# Shaping a minibinder for a Legionella Knr4/Smi1-like protein

A loop tryptophan stands out at this site on the Knr4/Smi1-like domain-containing protein from Legionella. It lies between a helix and a strand edge, where the first strand of a 63-residue minibinder pairs with the target. All structures and binding effects here are computed, and would take experiments to confirm.

Target sequence: MPVLAKTPENISKVLGHYANLLDNWNGEHALSPDRSAIRNANYFWDLIQESDVDLPSVHLTEDGEINFLWEFDDNPIYLDIGFIGDGFSVYAVDIDEKEIIEEKEYFDKDVIECLLNILKLKVHLR

Starting binder: MRPRDAPVVLEEEFDEDGNPVPTLIIREGGEEKVIRLYSDPELNEESEEYREKYKNVLEAPLQ

Each candidate makes substitutions in the current lead, initially the starting binder, and is compared with it.

## The rim and the first strand

Problem: What does R4→E/R36→Y/Q63→A do in two loops and the third strand?

Solution: Predicted binding is about the same, so the starting binder stays. Y36 and A63 preserve contacts with target P2 and G16. E4 leaves target Y91 and hydrogen-bonds to target Y78, a gain perhaps offset by the like charge of target E71.

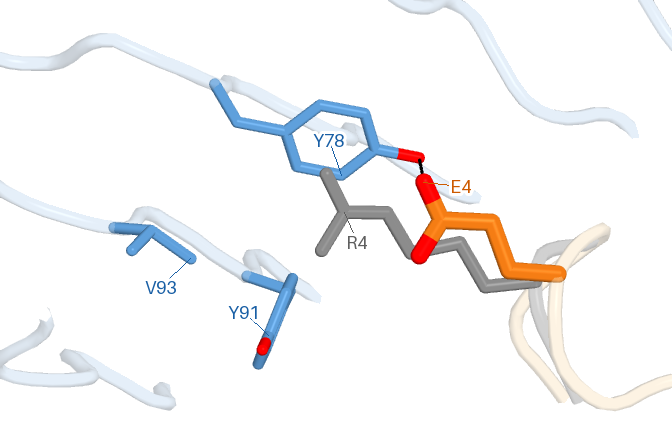
R4→E beside target Y78, Y91 and V93, with the old side chain gray, the new one orange and target residues blue. Throughout, dashed lines are the polar contacts of just the one model drawn; some don't hold up in repeat predictions, and the text doesn't count them.

Problem: How does L10→W/Y54→E, in the first strand and helix, fare?

Solution: It is predicted to weaken binding greatly, and no reliable pose emerges. L10 normally nestles against target Y18, W25 and L60, while Y54 meets target N26. Tryptophan may be too bulky, but neither substitution is isolated.

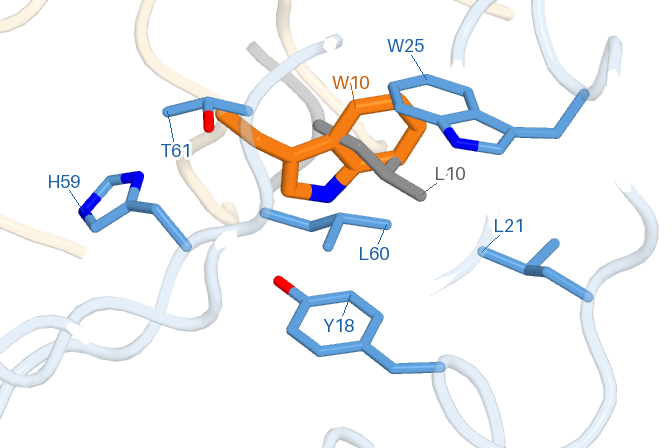
L10→W laid onto the earlier pose, among target Y18, W25 and L60.

Problem: What about L10→N alone?

Solution: This is expected to hurt badly, again leaving the binder's placement uncertain. Asparagine is near leucine in size but polar, which suggests that this patch needs a hydrophobic side chain.

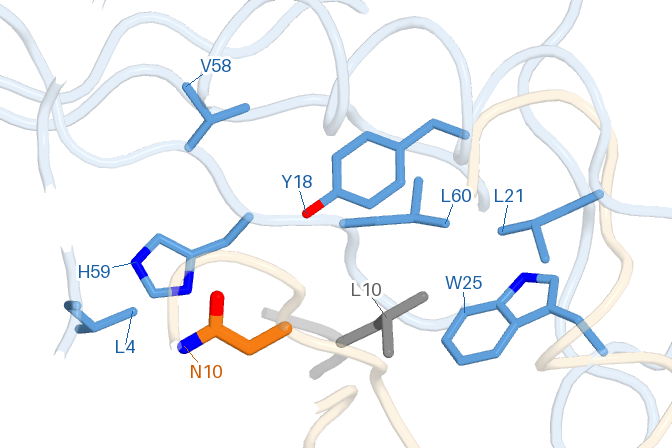
L10→N laid onto the earlier pose, among target Y18, W25 and L60.

Problem: Farther along the strand, what does E12→I do?

Solution: It is predicted to strengthen binding and becomes the current lead. I12 gives up a hydrogen bond to target H17 but still rests against target V14 and H17. A nonpolar, branched side chain probably suits both that surface and the strand.

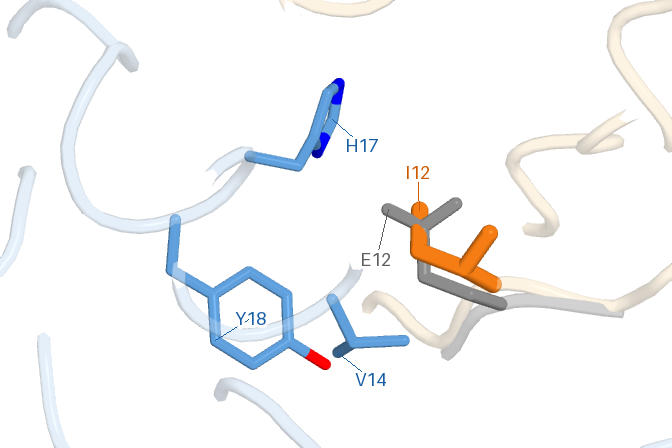
E12→I beside target V14, H17 and Y18.

## The flanking loops and helix

Problem: What follows from P7→A/R36→D, in the opening loop and third strand?

Solution: Binding is predicted to weaken sharply. A7 trades packing against target E62 for a backbone hydrogen bond, and D36 loses touch with target P2. Binder E11 also loses its hydrogen bond to target H59. Either substitution could be responsible.

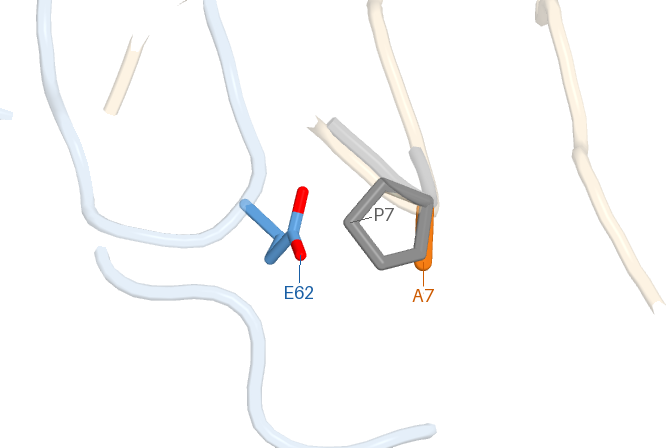
P7→A beside target E62.

Problem: How does P3→R/E11→P/N56→H, spanning loop, strand and helix, compare?

Solution: It is expected to hurt severely, with no dependable pose. In the current lead, P3 fits against target H59, T61, N67 and L69, E11 bonds to target H59, and N56 touches target W25. Arginine may fit poorly, and proline, lacking a backbone NH, may disrupt the strand.

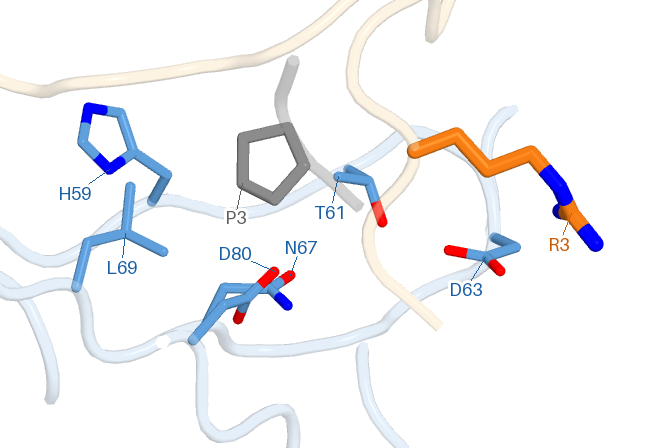
P3→R laid onto the earlier pose, near target H59, T61, N67 and L69.

Problem: What does L62→D do in the binder's tail?

Solution: Weaker binding is predicted. Leucine lies against target K13 and H17, whereas aspartate finds no lasting partner. Nonpolar coverage seems more useful here than a charge opposite to the lysine's.

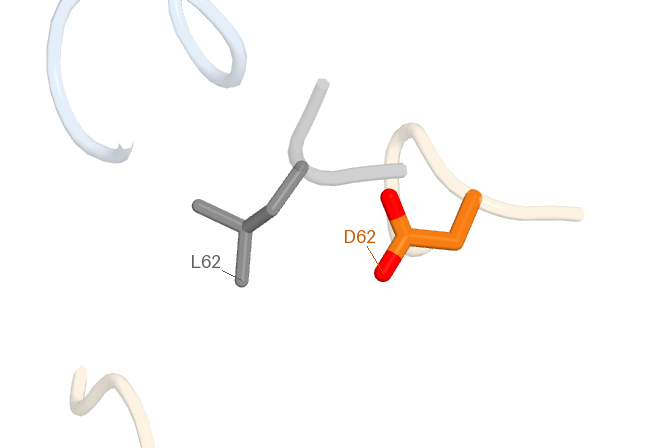
L62→D, with the old binder laid onto the new pose and no target residue close enough to draw.

Problem: What comes of D40→N/N56→Q, in a loop and the helix?

Solution: The pair is expected to help, and both are carried forward. Q56 keeps the contact with target W25, adds target L22, and hydrogen-bonds to the backbone of target L22 and D23. Position 40 has no stable contact either way, so glutamine's longer reach is a plausible, though unisolated, cause.

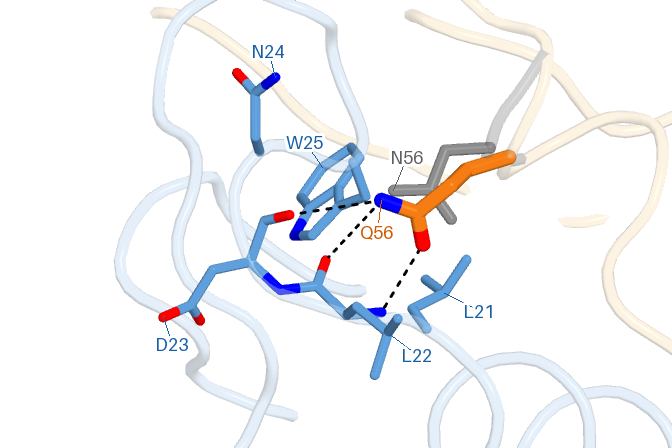
N56→Q beside target L22, D23 and W25.

Problem: How does R4→E/P7→K/L62→Y, in the terminal loops, fare?

Solution: This candidate is predicted to strengthen binding and becomes the current lead. Y62 keeps leucine's contacts with target K13 and H17, K7 makes a backbone hydrogen bond to target E62, and E4 largely withdraws from target Y78 and Y91. Binder R2 gains a hydrogen bond to target Y91. No single substitution can claim the benefit.

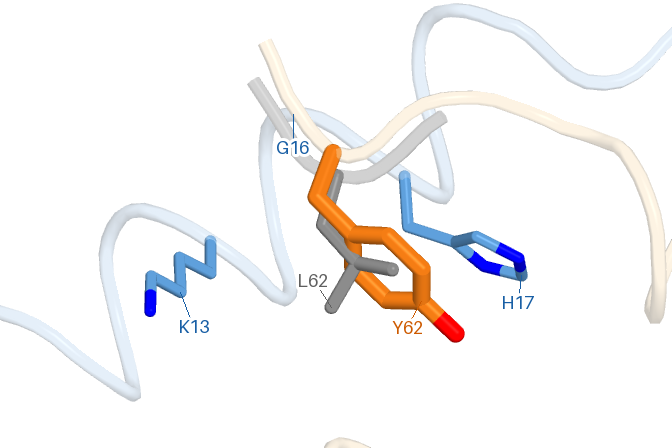
L62→Y beside target K13, G16 and H17.

Problem: What does E16→D do in the loop after the first strand?

Solution: Little change in binding is expected, and the current lead stays. Both acids only graze target M1.

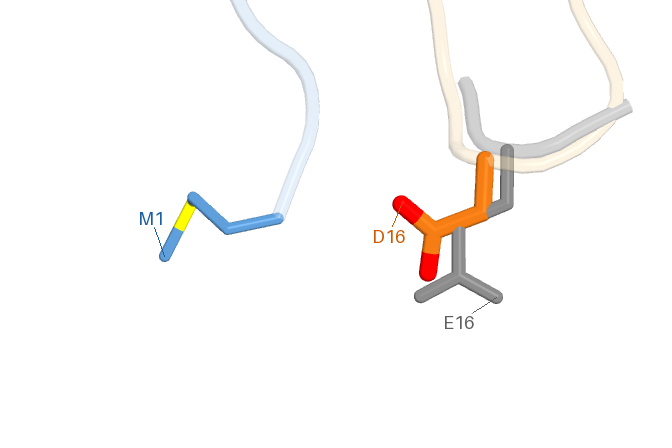
E16→D near target M1.

Problem: And reversing that charge with E16→R?

Solution: Predicted binding again holds level, and the substitution is not kept. Arginine makes no lasting contact, so charge here seems unimportant.

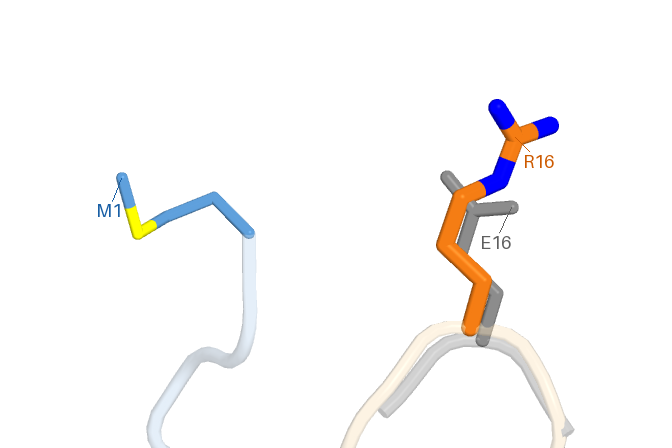
E16→R near target M1.

Problem: What is the effect of V57→H in the helix?

Solution: It is expected to hurt. Histidine still meets target W25, but the backbone hydrogen bond to target H17 disappears, as does binder A60's contact with that residue. Compact valine may let the helix sit closer.

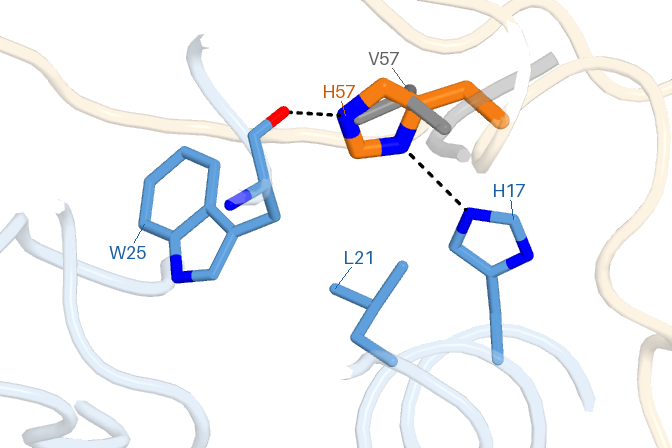
V57→H beside target H17, L21 and W25.

## The strands and neighbouring loops

Problem: What does R2→F/V21→M do in the opening loop and second strand?

Solution: It is predicted to weaken binding. F2 lies against target Y91 and I101 but cannot supply arginine's hydrogen bond, while M21 loses valine's contact with target P2. Either loss may matter.

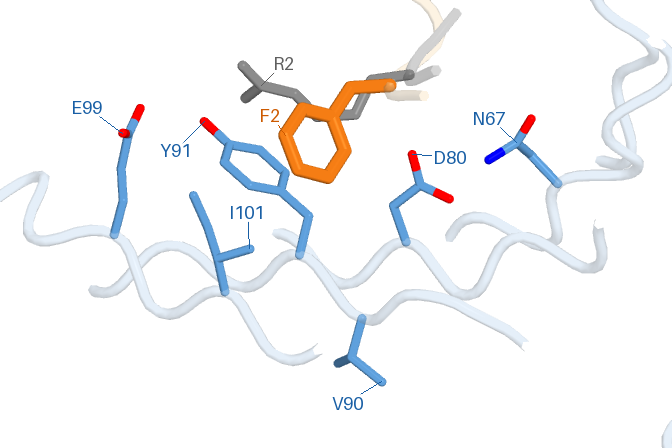
R2→F near target Y91, E99 and I101.

Problem: How does I12→S/E16→Y compare?

Solution: The pair is expected to hurt. S12 only brushes target V14, where isoleucine covers both V14 and H17. Y16 gains contacts with target P2, V3 and L4, apparently without making up the difference.

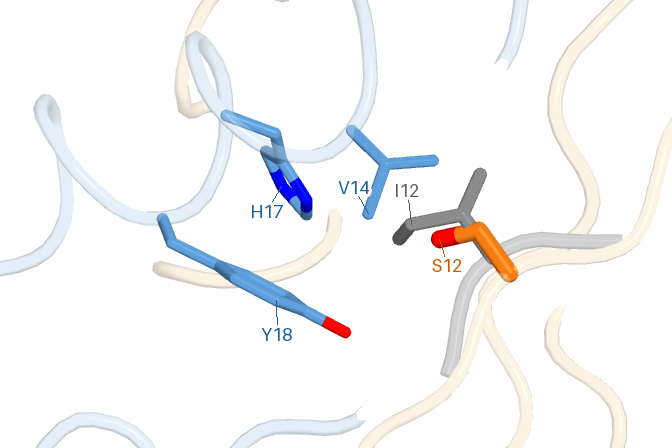
I12→S beside target V14, H17 and Y18.

Problem: What does adding a hydroxyl with F14→Y do to the first strand?

Solution: Binding is predicted to weaken. Y14 hydrogen-bonds to target H17 but leaves target A5 and V14, and its backbone pairing moves from target V3 to L4. That rearrangement may cost more than the new bond returns.

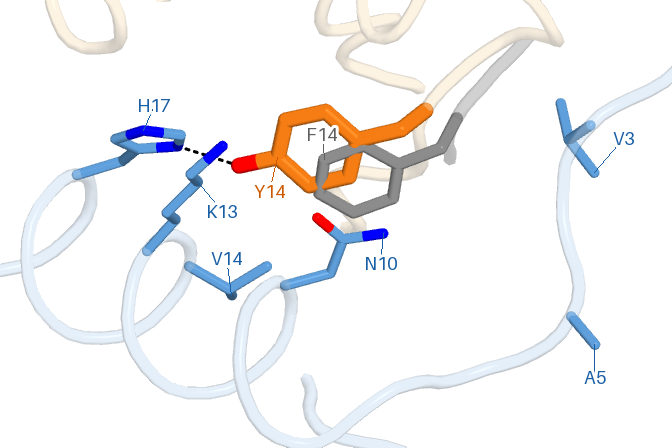
F14→Y among target V3, A5, N10, V14 and H17.

Problem: What about V8→T/V21→I, in the first and second strands?

Solution: Binding is expected to stay similar, so the current lead remains. T8 keeps its contacts with target W25 and E62 and adds a hydrogen bond to target N26, while I21 loses target P2. The effects may cancel.

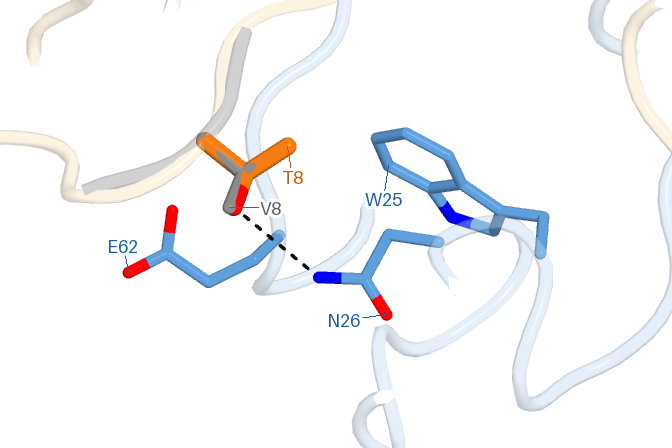
V8→T beside target W25, N26 and E62.

Problem: How does the combination E11→L/F14→Y fare?

Solution: It is predicted to leave binding about unchanged and is not kept. L11 still touches target L4 and H59, without the hydrogen bond. Here Y14 retains its pairing with target V3 and contact with target A5. Leucine thus appears to offset tyrosine's cost, perhaps by preserving the strand's alignment.

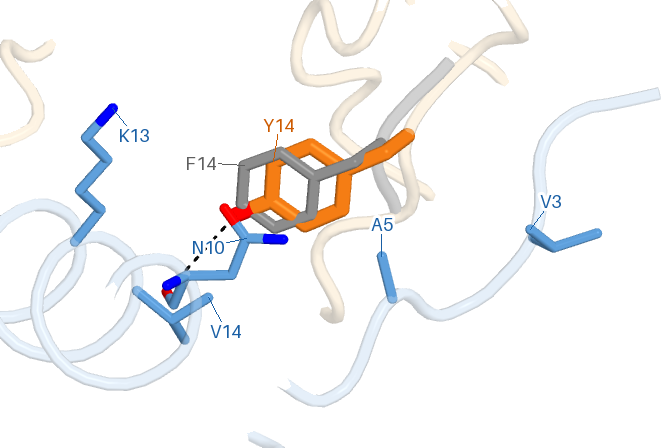
F14→Y among target V3, A5, N10 and V14.

Problem: What do the loop substitutions R2→Q/Y38→F/Y62→F do?

Solution: They are expected to hurt greatly, and the binder shifts position. Q2 loses target Y91, F38 moves from target P2 to N75 and P76, and F62 leaves target K13 and H17. The contacts do not reveal which substitution drives the move.

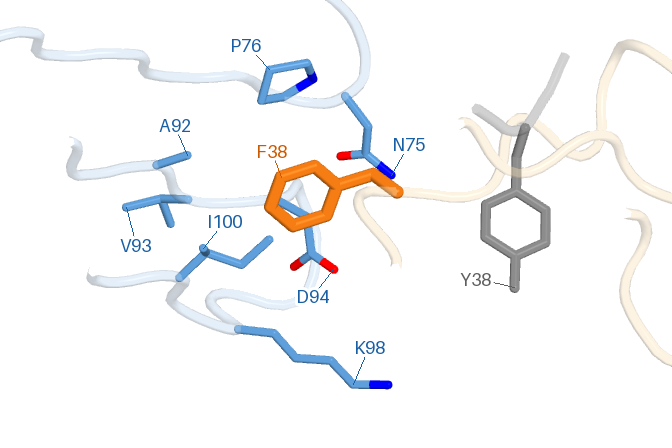
Y38→F, with the old binder laid onto the new pose, near target N75 and P76.

## The whole interface

The best design carries R4→E/P7→K/E12→I/D40→N/N56→Q/L62→Y. It is predicted to bind far more strongly than the start, with a confidently modelled interface.

Final binder: MRPEDAKVVLEIEFDEDGNPVPTLIIREGGEEKVIRLYSNPELNEESEEYREKYKQVLEAPYQ

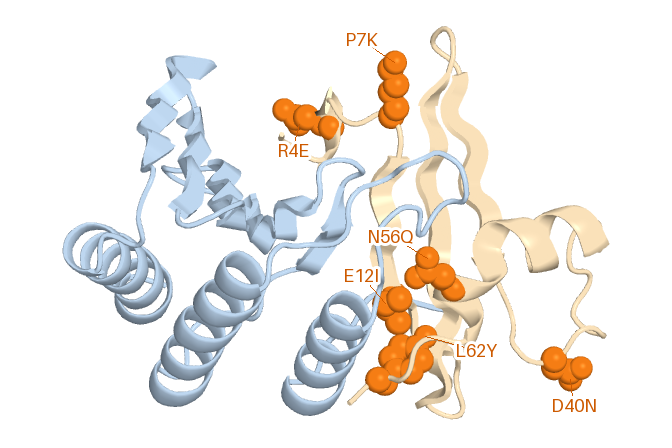
The final complex, with the target pale blue, the binder pale orange and side chains that differ from the start as orange spheres.

The predictions favor a strand whose backbone pairs with target E62, L60 and V3 through binder positions 8, 10 and 14. Its preferred side chains are hydrophobic: leucine at 10 against target Y18, W25 and L60, and isoleucine at 12 and phenylalanine at 14 against target V14.

Around that strand, they favor compact valine at 57 and leucine or tyrosine at 62. Evidence from combined substitutions also supports glutamine at 56 reaching the target backbone, arginine at 2 bonding to target Y91, and proline at 3. Position 16 tolerates either charge.

They disfavor asparagine at 10, histidine at 57, aspartate at 62 and tyrosine at 14 on its own. Less certainly, they argue against a bulky ring at 10, proline at 11 and a small polar side chain at 12.